# Antibody mutations at the surface of a branching enzyme

The target was a bacterial 1,4-alpha-glucan branching enzyme, possibly one domain of it: MSESAKTTTDHDTIRKWAEARKGKPASVKGTGKGEEAGLLRINFPGYAEDNLEDISWEEFFEKFEEKKLAFLYQDEKDSHFSKLVNRDK

Starting Fv, numbered sequentially along each chain: VH: QVQLVQSGAEVKKPGASVKVSCKAFGYTSTSYILHWVRQAPGQGLEWVGWIYLGIGKTRYAQKFQGRVTMTRDTSISTAYMELSRLRSDDTAVYYCARLSISVYDALDSWGQGTMVTVSS VL: DIQMTQSPSSVSASVGDRVTIACQASQYLYYLLNWYQQRPGKAPQLLIYAASSLHSGVPSRFSGSGSGTDFTLTINSLQPEDFATYYCQQDVSEYWTFGGGTKLEIK

Predicted structure:
């Protein structure tokens, strides 16, 4: 039985978690209005689809703060589970 | 458009194993997650597990740990689910379904299902 | 495992009716809940993702709402093709669970 995922808004925690898994910041193509990144994701090697566009951590966290998001993730060595959720909890 | 085509129906005796295949058409990427979901006659959907096809990583529902193995052959765009030590209550339609991890993290393409019947 | 409880287990309704189906989770899901439609003899199909977002091609008479532990699927102005079984499903963890289903019957 899996443990509940954790949430964080700390940028360094998010970056470290992702980079430990060789993940890169990304957005989902076609979910924005053509101005900025749409839905945010972490793009992992071997898991990526053509529908993701790699972006910088600066762009990622700019959108993350603009939309007041939180990072929901499993802090287990083998897990690549993550979601972006609303911060107001 | 992605199509998932599954192998044909199987009739097995208790104690045997079954291996169901799921071949993807109309999509060339090997970097996606494929889920297996089963449905016993007249019952609801039951999640069996998933496989990341790119690296072969798997997760199985606790109920199936030790009896299910999910594998893939990316050279022919085919995934497999093998269930061992079959019991009569494993009788079900087994579906493969593709996760759309780039848009909404949901199962947006489903195979036609494979009926597995376990009887003496 | 996260338990998903759907209610009612079945409902009878007429074409043109408004129908509401509930799904309750044993743990907090945020908006990480999907709805699937399964017509008799067919594979399930994605209907709604992220609690309220309609999948491509789904008629606007379908809507989803809720967050946290309580979610609803609403069908406005029921059509003959809507008689099916509906399942909710959580993706708040790598281990998925489905609700038990709600069968929507004619009449």
């Amino acid at each position: 039985m899996s443990e509940s995922a954790k949430t964080t808004t700390d940028h360094d925690t998010i970056r470290k978690w992702a980079e430990a898994r060789k993940g890169k910041p990304a957005s989902v193509k076609g979910t924005g209005k053509g101005e900025e990144a749409g839905l945010l994701r972490i793009n992992f090697p071997g898991y990526a689809e053509d529908n993701l566009e790699d972006i910088s951590w600066e762009e990622f966290f700019e959108k993350f703060e603009e939309k007041k998001l939180a990072f929901l993730y499993q802090d287990e060595k083998d897990s690549h589970f993550s979601k972006l959720v609303n911060r107001d909890k | 458009q992605v199509q998932l085509v599954q192998s044909g129906a199987e009739v097995k005796k208790p104690g045997a194993s079954v291996k169901v295949s799921c071949k993807a058409f109309g999509y060339t990427s090997t970097s996606y997650i494929l889920h297996w979901v089963r449905q016993a006659p007249g019952q609801g959907l039951e999640w069996v597990g998933w496989i990341y096809l790119g690296i072969g990583k798997t997760r199985y529902a606790q109920k199936f740990q030790g009896r299910v193995t999910m594998t893939r052959d990316t050279s022919i765009s085919t995934a497999y689910m093998e269930l061992s030590r079959l019991r009569s209550d494993d009788t079900a339609v087994y579906y493969c379904a593709r996760l759309s991890i780039s848009v909404y993290d949901a199962l947006d393409s489903w195979g036609q299902g494979t009926m597995v019947t376990v009887s003496s | 495992d996260i338990q998903m409880t759907q209610s009612p287990s079945s409902v009878s309704a007429s074409v043109g009716d408004r129908v509401t189906i509930a799904c309750q989770a044993s743990q907090y899901l945020y908006y990480l809940l999907n709805w699937y439609q399964q017509r008799p003899g067919k594979a399930p199909q994605l209907l709604i993702y992220a609690a309220s977002s309609l999948h491509s091609g789904v008629p606007s008479r379908f809507s989803g709402s809720g967050s946290g532990t309580d979610f609803t699927l609403t069908i406005n102005s029921l059509q003959p093709e809507d008689f099916a079984t509906y399942y909710c499903q959580q993706d708040v963890s790598e281990y998925w669970t489905f609700g038990g289903g709600t069968k929507l019957e004619i009449k």

All structures and binding effects here came from calculation rather than experiment.

## CDR-H2 and CDR-H3

The first step combined VH I55V, K57D, S102A and Y104E, and was predicted to boost binding. VH V55 kept the packing on target G46 and Y47. VH D57 traded the lysine's hydrogen bonds with target D78 and H80 for one with Y47, whose backbone also gained a bond from VH Y52. VH A102 gave up bonds to target E49 and N51, VH I101 lost its backbone bond to target R41, and VH E104 only grazed that arginine. Better anchoring at target Y47 may have outweighed the losses. All four mutations entered the baseline, the best design so far.

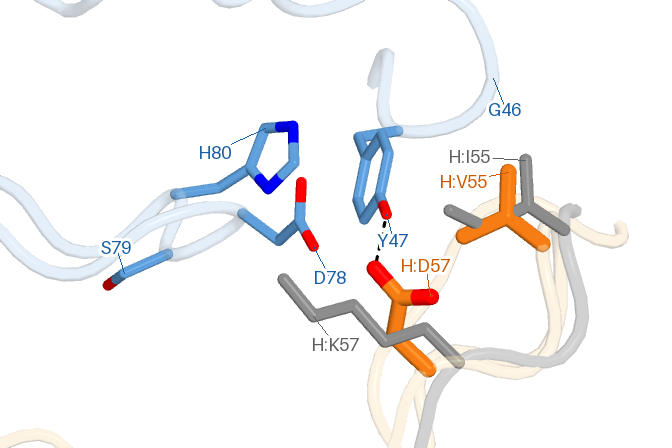
VH K57D and I55V near target G46, Y47, D78 and H80, with old side chains gray, new ones orange and target residues blue. Throughout, dashed lines are the polar contacts of just the one model drawn; a bond that most other predictions lack is treated as absent in the text.

## CDR-L1 and CDR-L3

VH E104D with VL L32S, D91P and V92W greatly reduced predicted binding. In the baseline, VL L32 lay against target K83 and VL D91 paired with its charge. The variant could not be placed reliably, so disruption of this lysine site was only a plausible explanation.

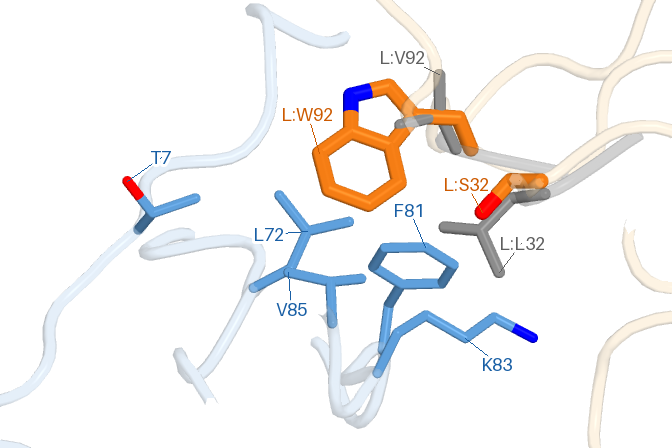
VL V92W and L32S, overlaid on the baseline pose beside target L72, F81, K83 and V85.

VL E94S and Y95H were predicted to diminish binding sharply. VL S94 still rested on target F81 and escaped the nearby negative charge of target E76, but lost the glutamate's hydrogen bond to target S79. VL H95 lost a glancing contact with target S2. These modest changes did not readily explain so large a drop.

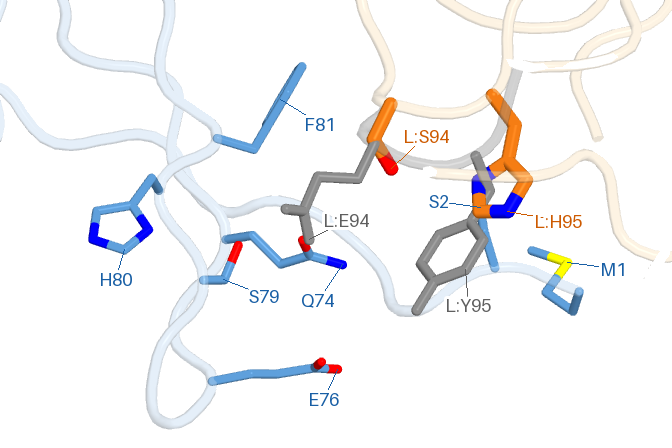
VL E94S and Y95H beside target S2, E76, S79 and F81.

## Around target Y47, K83 and V85

With VH Y27L, G54T and D105S plus VL Y30P, predicted binding was much reduced. VH D105 had formed salt bridges with target R41 and K83, which a neutral serine could not replace, and VL P30 gave up the packing on target V85. The pose shifted, and VH I101 left target N51 and L52. New links from VH T54 to the target G46 backbone and from VH E104 to target R41 apparently did not compensate.

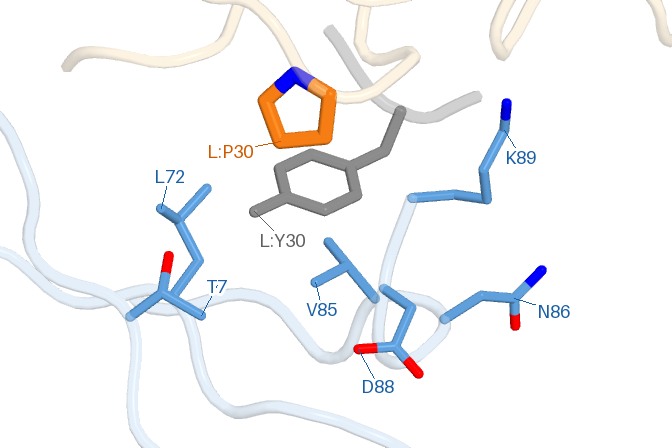
VL Y30P near target L72, V85 and K89.

Next, VH Y52G with VL D91S and Y95T was predicted to diminish binding greatly. Glycine removed the ring that had packed against target Y47 and hydrogen-bonded to its backbone. VL S91 lost the salt bridge to target K83, VH D105 lost its bridge to target R41, and VL T95 merely brushed target E3. Weakening several anchors together probably accounted for the drop.

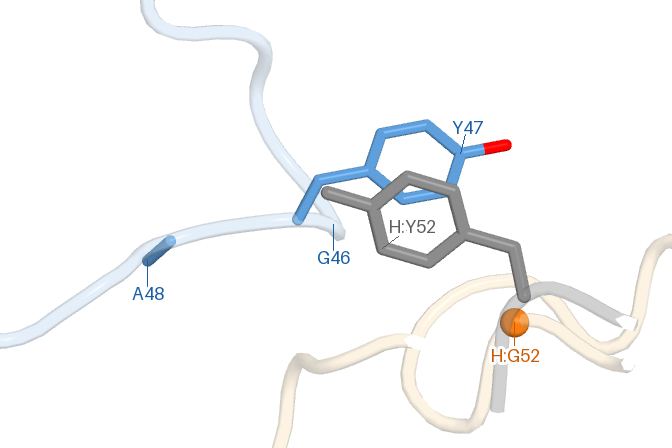
VH Y52G beside target G46, Y47 and A48.

VH Y27L, S31G and Y52T with VL Y30H left predicted binding essentially unchanged, and the baseline was retained. Hydrogen bonds to the target backbone at Y47 and A48 disappeared, but VH T52 still leaned on target Y47, VL H30 kept a ring against target V85, and VH I101 regained its backbone bond to target R41. VH position 27 made no lasting contact either way. Smaller side chains seemed tolerable where packing survived.

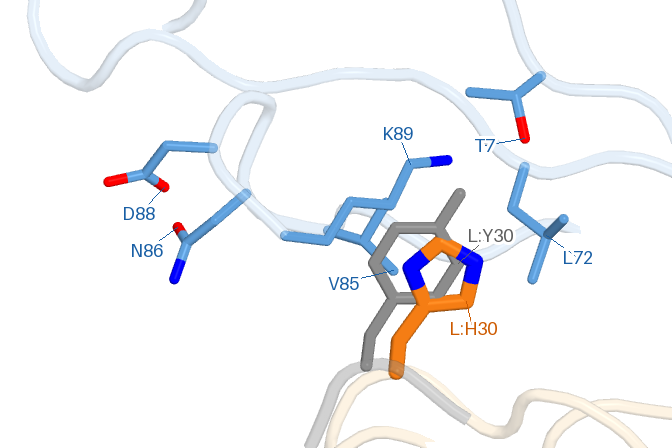
VL Y30H near target T7, L72 and V85.

Pairing VH S31T with VL Y30D reduced predicted binding severely. VH S31 had bonded to the target A48 backbone, and VL Y30 had covered target V85. No dependable pose emerged, although a carboxylate would be expected to suit that hydrophobic valine poorly.

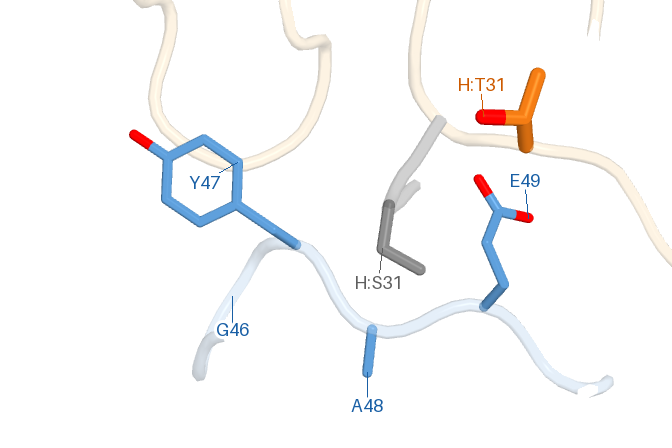
VH S31T, overlaid on the baseline pose beside target G46 to E49.

VH S29N and S31M with VL L32Y were predicted to diminish binding substantially. VH M31 exchanged the bond to target A48 for packing on target G46, while VH N29 stayed peripheral. VL Y32 kept contact with target K83, reached V85 and bonded to the L84 backbone. With so much apparently gained, the contacts did not explain the result.

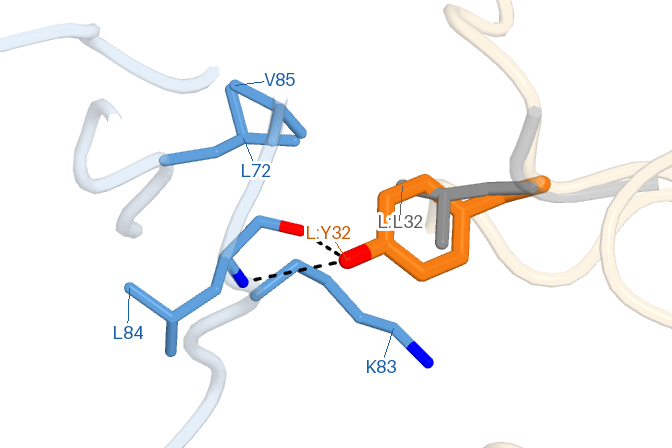
VL L32Y beside target K83, L84 and V85.

For VH Y52D and D105E with VL Y30E and V92Y, predicted binding was greatly reduced, and the complex was too uncertain to interpret. Acids had replaced the rings lying on target Y47 and V85, and the side chain bridging target R41 and K83 had grown longer. Any of these, or the added bulk near target L72 and F81, could have contributed.

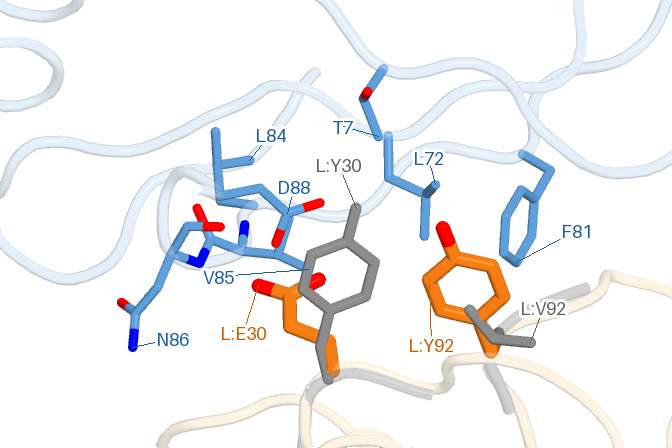
VL Y30E and V92Y, overlaid on the baseline pose near target L72, F81 and V85.

VH G54N and R59N were predicted to diminish binding steeply. VH N54 bonded to the target G46 backbone, VH N59 lost light contacts with target D78 and S79, and VL E94 switched its hydrogen bond from target S79 to Q74. Both replacements of VH G54 had now added a bond within a poorer variant. The loop may have needed glycine's backbone freedom, though neither step isolated that position.

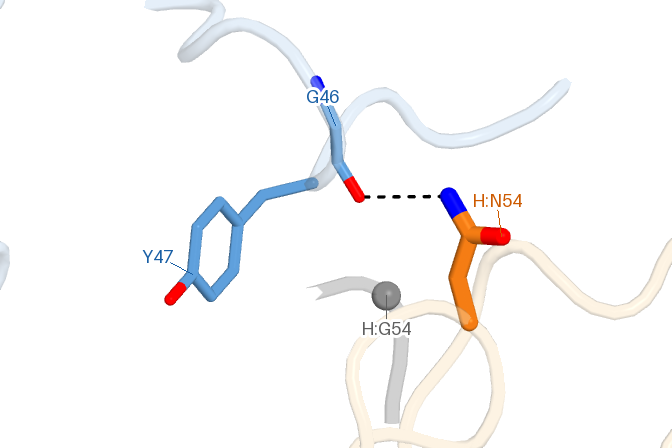
VH G54N beside target G46 and Y47.

## CDR-H3 and target R41

VH Y27F, Y32N and I101W with VL S93I reduced predicted binding. VH I101 had nestled among target R41, E49, N51 and L52, whereas tryptophan packed only on target V28, suggesting that it fitted the site poorly. VH N32 lost a faint contact with target E49, while VL I93 gained packing along target E3 to A5.

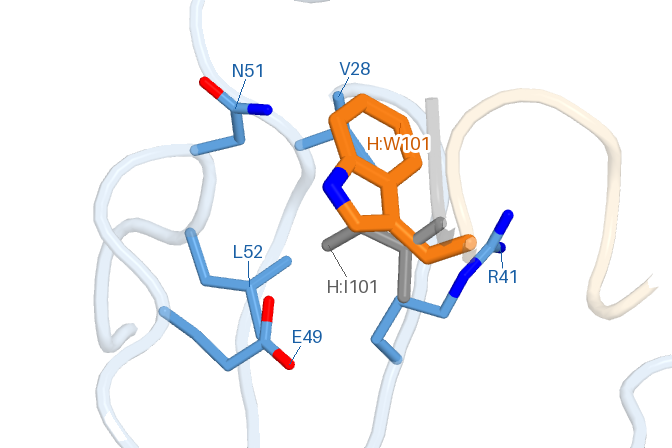
VH I101W among target V28, R41, E49, N51 and L52.

The reversions VH V55I and E104Y, together with VL D91G, were predicted to diminish binding. VH Y104 settled against target R41, but VH D105 lost its bridge there, and VH I55 no longer packed on target G46 and Y47. VL G91 could not pair with target K83. The same VH D105 bridge had vanished alongside VL D91S, hinting that the two positions were coupled.

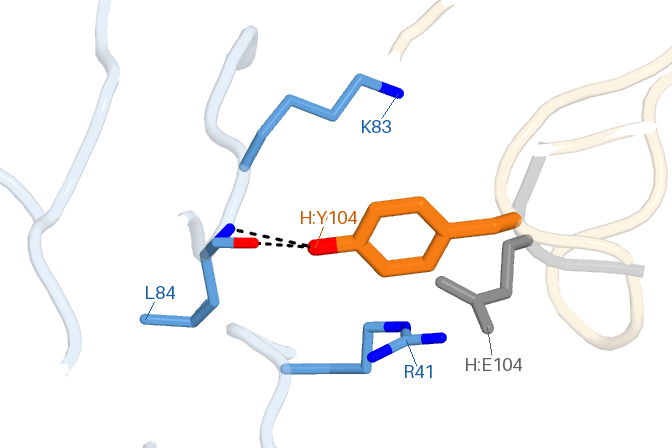
VH E104Y near target R41, K83 and L84.

With VH Y52G and D105Y plus VL Y30L, predicted binding was reduced. VH Y105 lay against target R41 and K83 but offered neither a countercharge. VH G52 scarcely reached target Y47, and VL L30 contacted target L72 instead of V85. New packing by VH S31 and I33 on target A48 and Y47 may have softened these losses. The design from the first step remained the baseline.

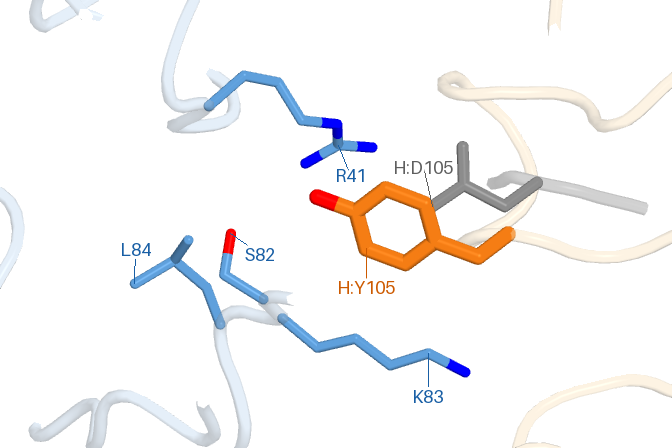
VH D105Y beside target R41 and K83.

## The loops facing target Y47, K83 and L52

VH Y52R and V103L with VL Y31T improved predicted binding and became the new baseline. VH R52 kept the packing on target Y47, as arginine's long chain and flat head can, without the tyrosine's hydrogen bond. VL T31 lost a bond to the target L84 backbone, VL E94 lost its bond to target S79, and VH L103 made no stable contact. The benefit may have been indirect: the backbones of VH I101 and VL D91 gained bonds to target R41 and K83, respectively, and VL Y28 reached target D88.

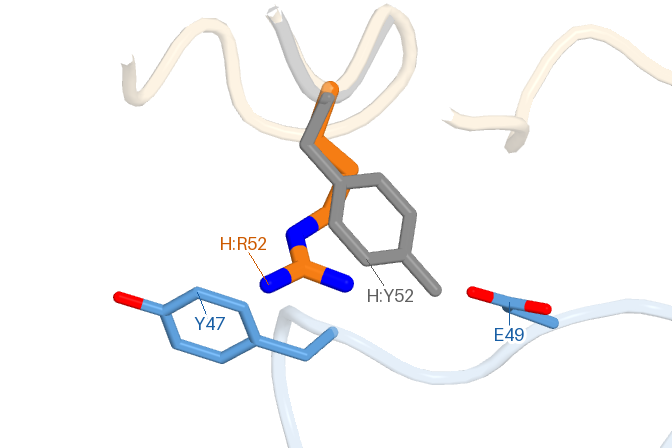
VH Y52R near target Y47 and E49, with the previous binder overlaid on the new pose.

VL D91N and S93T were predicted to boost binding, and both were carried forward. By then VL D91 held target K83 through a backbone hydrogen bond rather than a salt bridge, and asparagine preserved that bond. Shedding an unpaired charge while keeping the shape may have helped. VL T93, like the serine, only skimmed target F81, and VL Y28 left target D88, so no new contact explained the gain.

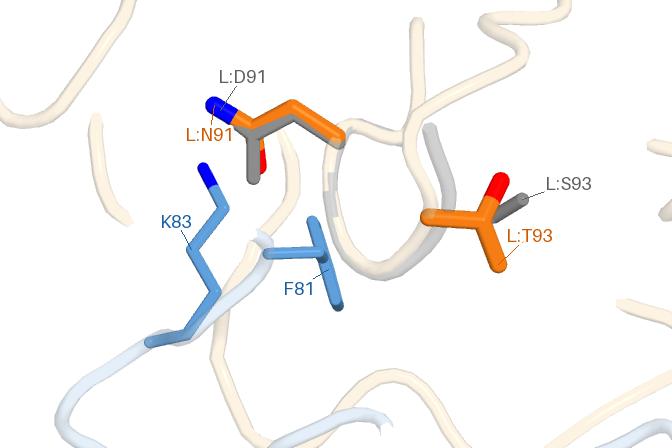
VL D91N and S93T beside target F81 and K83.

VH I101L with VL V92A reduced predicted binding. VH L101 kept the packing on target V28 and L52 and the backbone bond to R41, but no longer packed against R41, E49 or N51. VL A92 remained at the fringe of target L72 and F81, making the loss of isoleucine's particular shape the likelier cause.

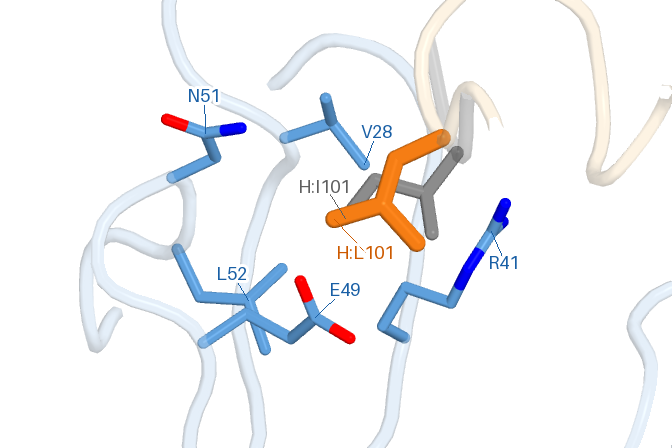
VH I101L among target V28, R41, E49, N51 and L52.

## The whole interface

The best design carried VH Y52R, I55V, K57D, S102A, V103L and Y104E with VL Y31T, D91N and S93T. Its interface was modelled with confidence, and predicted binding was greatly improved over the start.

Final Fv: VH: QVQLVQSGAEVKKPGASVKVSCKAFGYTSTSYILHWVRQAPGQGLEWVGWIRLGVGDTRYAQKFQGRVTMTRDTSISTAYMELSRLRSDDTAVYYCARLSIALEDALDSWGQGTMVTVSS VL: DIQMTQSPSSVSASVGDRVTIACQASQYLYTLLNWYQQRPGKAPQLLIYAASSLHSGVPSRFSGSGSGTDFTLTINSLQPEDFATYYCQQNVTEYWTFGGGTKLEIK

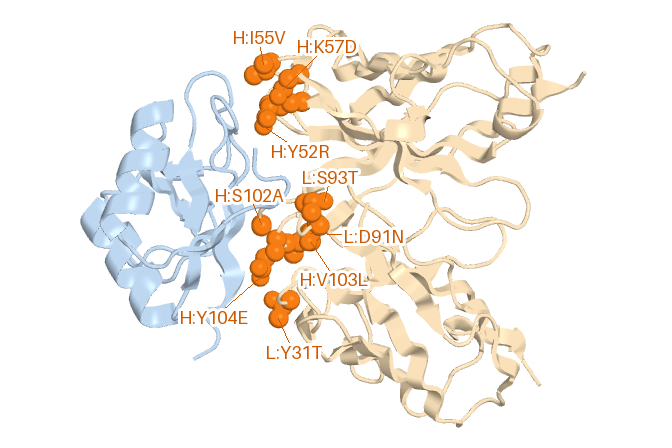
The final complex, with the target pale blue, the binder pale orange and side chains that differ from the start as orange spheres.

Because mutations always came in groups, preferences at single positions remained inferences. The predictions favored isoleucine at VH 101, fitted among target V28, R41, E49, N51 and L52, and aspartate at VH 105, bridging target R41 and K83. Against target Y47 they favored side chains able to pack, with arginine, tyrosine or threonine at VH 52 and valine at VH 55. Around target L72, K83 and V85, they favored a ring at VL 30, leucine at VL 32 and asparagine or aspartate at VL 91. VH S31, bonded to the target A48 backbone, and VL E94, on target F81, completed the main contacts.

The predictions disfavored variants with acids or proline at VL 30, glycine or aspartate at VH 52, glycine, serine or proline at VL 91, or replacements of VH G54, I101 or D105. Extra contacts at the edges generally did not make up for disturbing these positions.